Engineer: The target is a bacterial NusG-like N-terminal domain-containing protein.

Target sequence: MNDRKLERLWYVMHTKSRHEKVVNDLLLKKSVETYLPIVTMRSKRRDRKAMIRVPLFPGYLFVKTDLHPNSHLEVVKTAGAVRLIGNKQGPVPVPDETVESLQIMVDSNNPVTTGHRLTSGDKVMVVYGPFAGVVGTFVRYGGKGRVIVNIEALGQYAGVEVSEEDIEIIPKILS

Starting binder: SEEERRQRRFNIFAQIIVARYRQLLSEAETDEEREEIIREAAEDLRELFSIYGIDVSDLEMLGRFFELLLLIFEEQ

Here is the predicted structure of the unmutated complex.
């Protein structure tokens, strides 16, 4: 490498599971600029917590650094860091405008405005209770929610009654 | 925990979306085809975000987000 003016660019850092905040904090202590996108999500459980804050990209954060061998090694040897994401030629930079756009999106996160309601015909997964793991079609009958499961081996359909709180919508593109 | 399972499901759904559109991008022959594929990916990502309580109306921003996901979910 003969590039005497290695530019500081944004890269994606892969971290160990649930080490995003630890790696972020350690990098900041080393005076390395970082961005860890955290979003607010509405908890589906009604017992206590209404809102939760979670990493938008579990296992990843953004690091602004040059790739001088000393800088690269310092970033990657941080406890909990795995590697900078890239290809066979090395880490691949993220355009500054992409990181800026992500920051704008995260700053405008407002879960109250997304009021997504279950409708009959939605593809859903049961995520809690004795029927957790069941995938099927949501139907509402008599004011009660049911998940209709197709039992293909029997050529039959079965309905399980579930609380709407225990169901998560599967995006249409994935059904 | 429920939070961890919800994050994992988001990640899995995002990976499936990216894999589908990565295949379509590999078959695209023109820049116009690539732009349309990216717009379609942005629409699907908007739906995914909406389900998880994140309202993003700017499709150009979602297109840049899709390109970022292509990088994050590359073969490793």
């Amino acid at each position: 490498m003969n590039d005497r003016k290695l530019e500081r660019l944004w890269y994606v850092m892969h971290t160990k599971s649930r080490h995003e905040k630890v790696v972020n904090d350690l990098l900041l202590k080393k005076s390395v600029e970082t961005y860890l996108p955290i979003v607010t999500m509405r908890s589906k459980r009604r017992d206590r917590k209404a809102m939760i804050r979670v990493p938008l990209f579990p296992g990843y954060l953004f690091v602004k650094t040059d790739l001088h061998p000393n800088s690269h090694l310092e970033v990657v040897k941080t406890a909990g860091a795995v590697r900078l994401i890239g290809n066979k030629q090395g880490p691949v930079p993220v355009p500054d405008e992409t990181v800026e756009s992500l920051q704008i999106m995260v700053d405008s996160n407002n879960p109250v405005t997304t009021g997504h309601r279950l409708t009959s015909g939605d593809k859903v997964m049961v995520v809690y209770g004795p029927f957790a793991g069941v995938v099927g079609t949501f139907v509402r009958y008599g004011g009660k929610g049911r998940v209709i499961v197709n039992i293909e081996a029997l050529g039959q359909y079965a309905g399980v009654e579930v609380s709407e709180e225990d169901i998560e919508i599967i995006p249409k593109i994935l059904s | 925990s429920e939070e961890e399972r919800r994050q994992r499901r988001f990640n899995i759904f995002a990976q499936i979306i990216v894999a589908r559109y990565r295949q379509l991008l590999s078959e695209a022959e023109t820049d116009e085809e690539r732009e349309e594929i990216i717009r379609e990916a942005a629409e699907d990502l908007r739906e995914l975000f909406s389900i998880y309580g994140i309202d993003v109306s700017d499709l150009e921003m979602l297109g840049r987000f899709f390109e970022l996901l292509l990088l994050i979910f590359e073969e490793q």

Everything said here about structures and binding comes from computed predictions, not measurements.

The first variant carries the binder mutation Leu68Ala. How does it fare?

Analyst: Leu68, in helix 3, rests against the target's Phe57, Phe62, Val94 and Thr98. The mutation is predicted to be harmless but no improvement, so the starting design remains the current lead. Alanine only grazes the target's Thr98 and Leu102. The binder's Leu71 picks up target Val94, which may compensate.

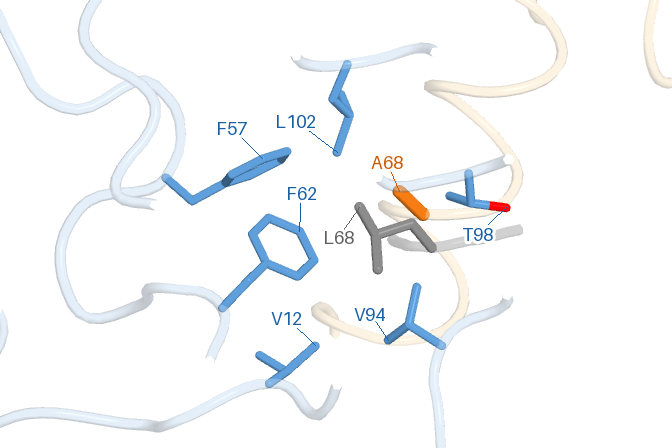
Leu68Ala, with the old side chain gray, the new one orange, and target residues including Phe57, Val94 and Thr98 blue. In every panel, a dashed line is a polar contact in that particular model; some don't hold up in repeat predictions, and the text doesn't count them.

Engineer: What about Glu47Gln, in helix 2?

Analyst: Glu47 touches the target's Lys172 and hydrogen-bonds to its backbone. Glutamine is predicted to be helpful, and this variant becomes the current lead. It drops a negative charge but keeps the same contacts, so they don't explain the gain.

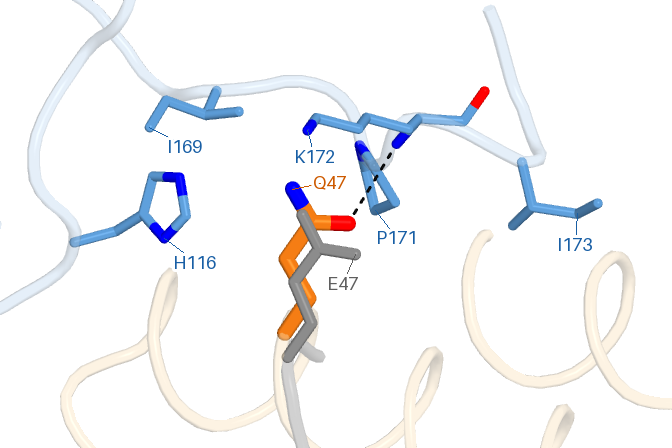
Glu47Gln beside the target's Pro171, Lys172 and Ile173.

Engineer: And Ser1Asp with Ile72Met?

Analyst: Ser1 has no stable partner, while Ile72 in helix 3 meets the target's Val12, Phe57 and Tyr60. The pair is predicted to be harmless, changing little, and is not kept. Asp1 stays free. Met72 adds a backbone hydrogen bond to target Tyr60 and covers the same patch, which apparently accepts either side chain.

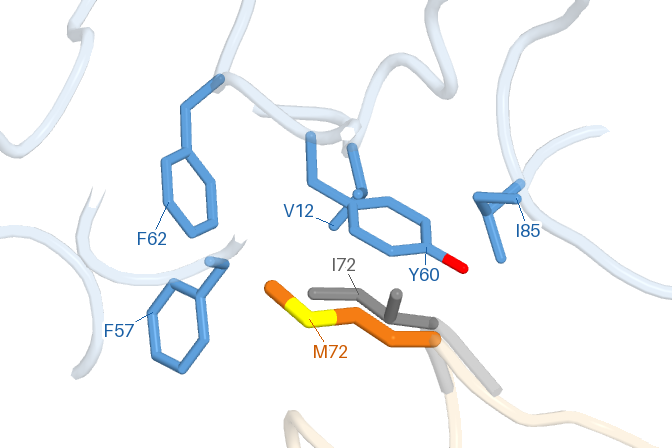
Ile72Met beside the target's Val12, Phe57 and Tyr60.

Engineer: What happens with Asn11Asp and Leu48Met?

Analyst: Asn11 in helix 1 lies against the target's Pro58, and Leu48 in helix 2 brushes its Pro171. Together the mutations are predicted to be very harmful. No reliable binding arrangement emerges, so there are no new contacts to interpret. Burying a charge at position 11 could be costly, but either mutation may be responsible.

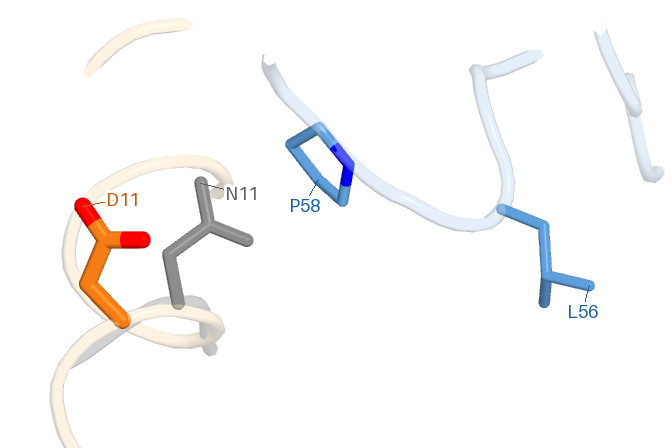
Asn11Asp near the target's Leu56 and Pro58.

Engineer: How about Glu2Gln with Phe13Val, both in helix 1?

Analyst: Glu2 skims the target's Val127, and Phe13 leans on its Pro171 and Leu174. This variant is predicted to be harmful. Gln2 has no lasting contact, Val13 only grazes target Met125 and Glu168, and the binder's Arg6 loses its salt bridge to that glutamate. Valine may be too short to replace the ring, though its effect isn't isolated.

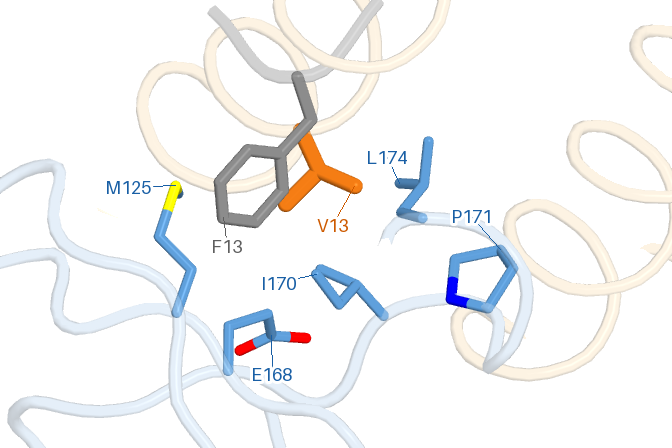
Phe13Val among the target's Met125, Glu168, Pro171 and Leu174.

Engineer: Suppose Ser1Asp and Ile72Met come with Glu4Tyr?

Analyst: In the current lead, neither Ser1 nor helix 1's Glu4 holds a steady contact, and Ile72 meets the target's Val12, Phe57 and Tyr60. The combination is predicted to be very helpful, and all three mutations enter the current lead. Tyr4 nestles against the target's Arg18, Glu20, Pro55 and Pro58, hydrogen-bonding to Glu20 and the Arg18 backbone. Asp1 forms a salt bridge with that arginine, and Met72 keeps isoleucine's partners. Since the other two mutations changed little without it, tyrosine probably makes the difference by adding an anchor.

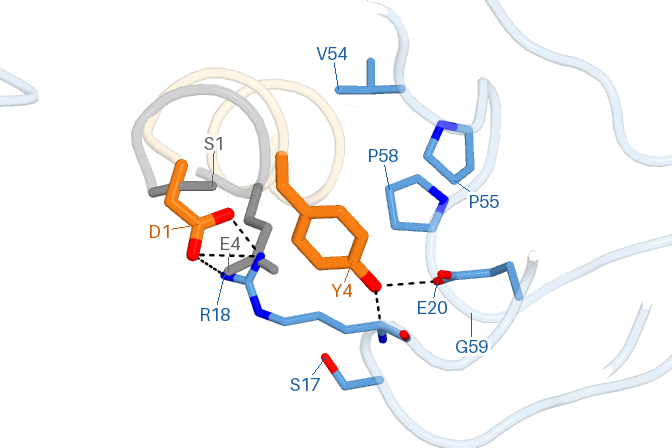
Glu4Tyr and Ser1Asp near the target's Arg18, Glu20, Pro55 and Pro58, with the old binder laid onto the new pose.

Engineer: What do Glu3Ala, Leu68Ile and Glu74Arg do?

Analyst: Glu3 in helix 1 touches the target's Met41 and Ile52 and hydrogen-bonds to its Ser43. Leu68 contacts target Phe62, Val94 and Thr98, while Glu74, in the tail, skims target Gly86 and Asn87. The set is predicted to be very harmful. Ala3 loses the hydrogen bond, Ile68 retains only Val94, and Arg74 finds no partner. The binder's Asp1 salt bridge and Tyr4 hydrogen bonds also vanish, suggesting a loosened helix 1.

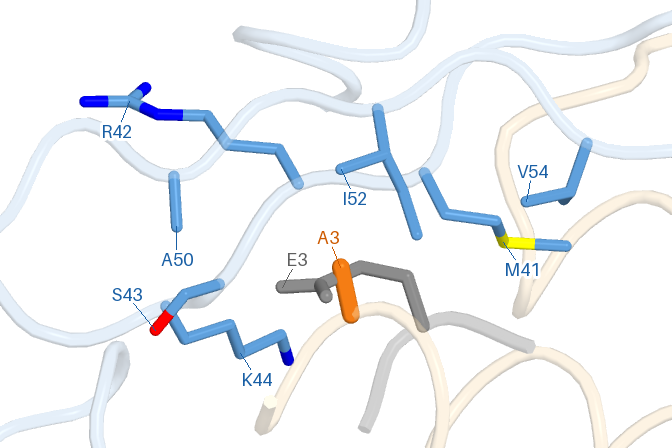
Glu3Ala beside the target's Met41, Ser43 and Ile52.

Engineer: And Tyr4Gly with Met61Phe?

Analyst: Tyr4 occupies its site by the target's Arg18 and Glu20, and Met61 in helix 3 touches target Ser101. These mutations are predicted to be very harmful. Gly4 holds nothing and the binder shifts, although Phe61 adds target Leu102 and Met105. Losing the ring for a residue that favors helices poorly is a plausible cause.

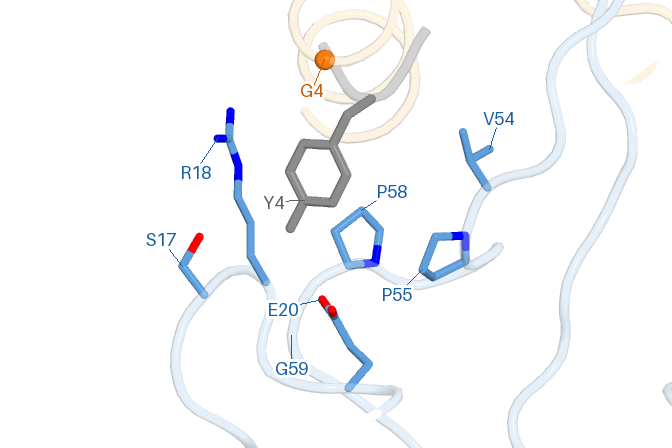
Tyr4Gly near the target's Arg18, Glu20, Pro55 and Pro58.

Engineer: How does Glu2Leu with Arg64Pro fare?

Analyst: Glu2 brushes the target's Arg45 and Tyr128. Arg64, in helix 3, lies along target Glu97 and Thr98 and hydrogen-bonds to Ser101. The pair is predicted to be strongly harmful. Leu2 makes fuller contact with glutamate's partners, but Pro64 merely grazes Thr98. Proline probably distorts the helix as well as removing the hydrogen bond, though the two mutations can't be separated.

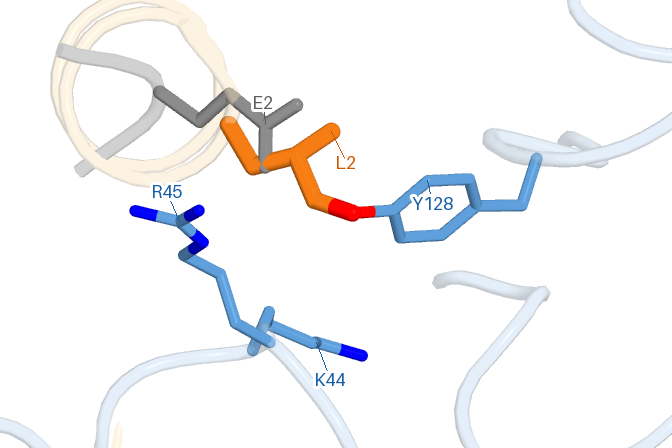
Glu2Leu beside the target's Lys44, Arg45 and Tyr128.

Engineer: What about Tyr4Trp alone?

Analyst: Tyr4 touches the target's Arg18, Glu20, Pro55 and Pro58, hydrogen-bonding to Glu20 and the Arg18 backbone. Tryptophan is predicted to be very harmful. It still reaches Arg18 and Pro55 but makes neither hydrogen bond. The site seems to need tyrosine's shape and hydroxyl more than aromatic bulk.

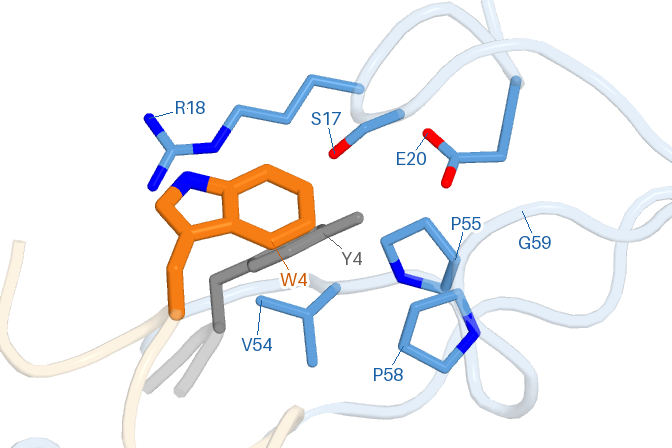
Tyr4Trp near the target's Arg18, Glu20 and Pro55.

Engineer: Next come Arg8Lys, Phe10Met and Met72Pro. What happens?

Analyst: In helix 1, Arg8 touches the target's Pro58 near the like-charged Arg18, and Phe10 rests on target Leu56 and Phe57. Met72 covers target Val12, Phe57 and Tyr60. This variant is predicted to be very harmful. The binder shifts, and although Lys8 hydrogen-bonds to target Ser17, Met10 only skims Leu56 and Pro72 only brushes target Arg83. Lost hydrophobic packing from both helices is the likely cost.

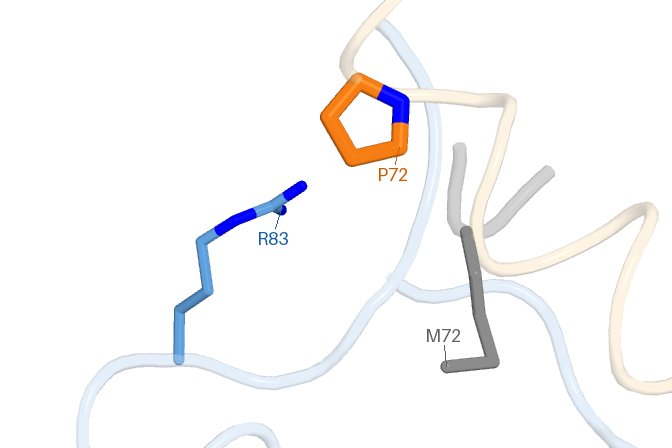
Met72Pro near the target's Arg83, with the old binder laid onto the new pose.

Engineer: And Ser50Pro?

Analyst: Ser50, in helix 2, has no steady contact with the target. The mutation is predicted to be very harmful. Proline has none either, yet the binder's distant Tyr4 loses its packing against target Glu20 and Pro55. Proline restricts the backbone and lacks an amide hydrogen, so it may deform helix 2 and alter how the whole binder sits.

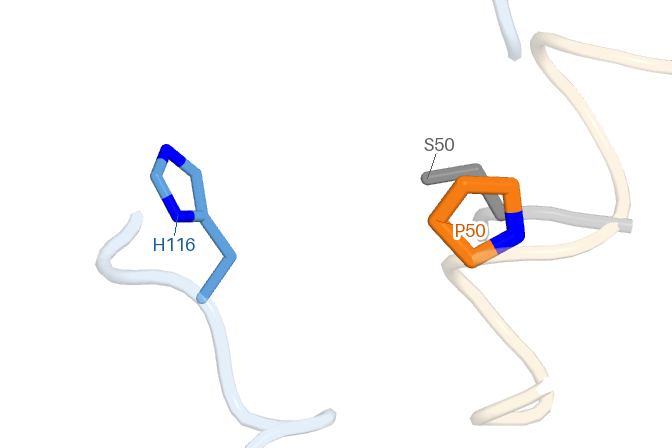
Ser50Pro near the target's His116.

Engineer: What about Phe65Val with Leu68Met, in helix 3?

Analyst: Phe65 lies against the target's Ser101, Leu102 and Met105, and Leu68 against its Phe62, Val94 and Thr98. The pair is predicted to be helpful, and both join the current lead. Val65 keeps only Met105, while Met68 retains leucine's partners and adds target Phe57 and Leu102. The smaller valine may make room for flexible methionine, but neither can be credited alone.

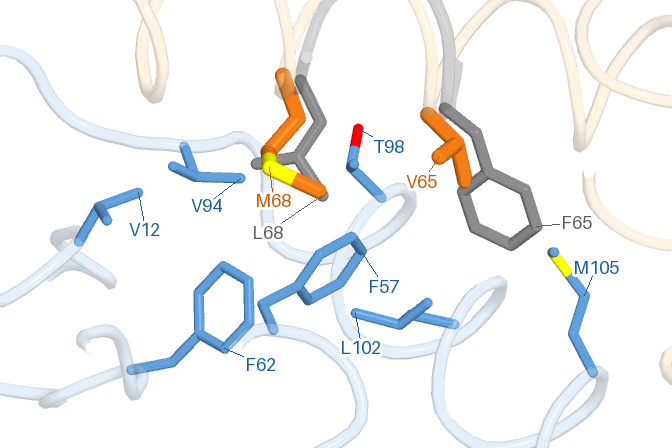
Leu68Met and Phe65Val among the target's Phe57, Phe62, Leu102 and Met105.

Engineer: How do Arg5Ile and Met72Tyr compare with that?

Analyst: Arg5 in helix 1 grazes the target's Arg18, and Met72 still covers its Val12, Phe57 and Tyr60. The variant is predicted to be very harmful. Ile5 has no partner, Tyr72 loses Val12, and the binder's Asp1 salt bridge disappears. A rigid ring may fit this patch less well than isoleucine or methionine, though Ile5 could contribute.

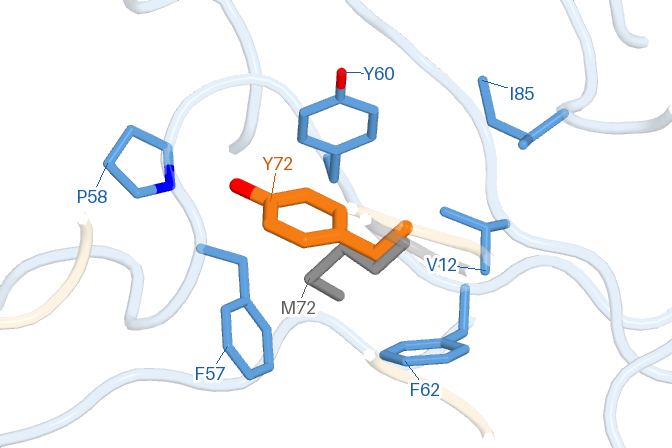
Met72Tyr beside the target's Val12, Phe57 and Tyr60.

Engineer: What of Tyr4Phe, Phe10Leu and Asn11Pro together?

Analyst: Tyr4 hydrogen-bonds to the target's Arg18 and Glu20, and Phe10 contacts its Leu56 and Phe57. Asn11 touches target Phe57 and hydrogen-bonds to the Pro58 backbone. The trio is predicted to be strongly harmful. Those hydrogen bonds disappear, leaving Phe4 with only Arg18, Leu10 with Leu56 and Pro11 with Pro58. The missing hydroxyl, reduced packing and a proline inside helix 1 could each matter.

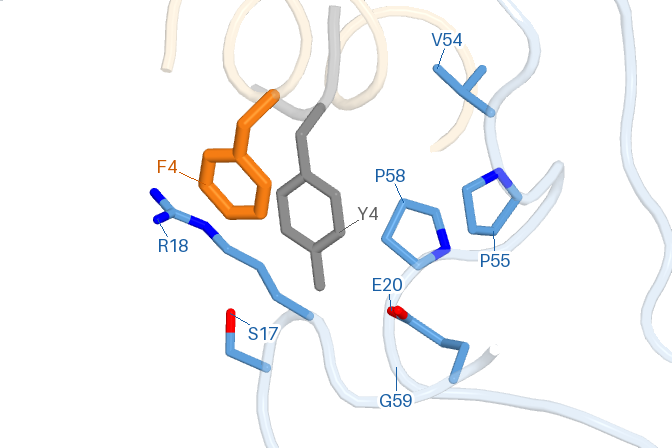
Tyr4Phe near the target's Arg18, Glu20 and Pro58.

Engineer: And Phe13Tyr?

Analyst: Phe13 sits against the target's Ile170, Pro171 and Leu174. Tyrosine is predicted to be harmless, with no real gain, so the current lead stands. It keeps Pro171 and Leu174, suggesting that the ring does the work and the hydroxyl adds little.

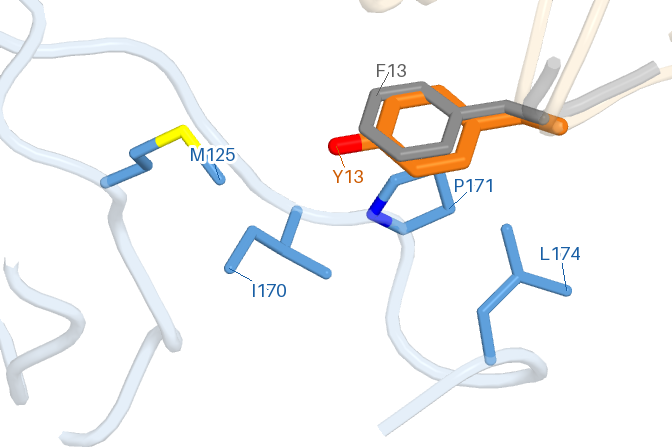
Phe13Tyr beside the target's Ile170, Pro171 and Leu174.

Engineer: Which design is best overall?

Analyst: The one carrying Ser1Asp, Glu4Tyr, Glu47Gln, Phe65Val, Leu68Met and Ile72Met. It is predicted to be far better than the starting binder, with a confidently modelled interface.

Final binder: DEEYRRQRRFNIFAQIIVARYRQLLSEAETDEEREEIIREAAEDLRQLFSIYGIDVSDLEMLGRVFEMLLLMFEEQ

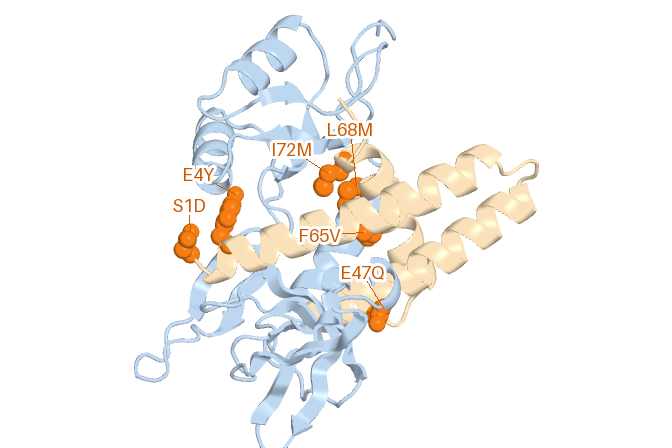
The whole final complex, with the target pale blue, the binder pale orange and side chains that differ from the start as orange spheres.

Engineer: So what does this target want from a binder?

Analyst: The predictions most clearly favor tyrosine at binder position 4, with its ring against the target's Pro55 and Pro58 and hydrogen bonds to its Glu20 and Arg18 backbone. Along helix 1, they favor an aromatic ring at 13 for target Pro171 and Leu174. They also support keeping the binder's Phe10 and Asn11 against the target's Leu56 to Pro58 loop, though that evidence comes from combined mutations.

In helix 2, glutamine is preferred to glutamate at 47, beside target Lys172. In helix 3, the predictions favor valine at 65 paired with methionine at 68, and methionine or isoleucine at 72, covering the hydrophobic surface around the target's Phe57. Position 68 tolerates alanine in the starting design, so bulk there is not always essential.

They argue against replacing the binder's Tyr4, even with another aromatic residue, and less certainly against aspartate at 11 or tyrosine at 72. They also disfavor proline in the helices: every variant that introduces one is predicted to be very harmful, even where the replaced residue has no steady contact with the target.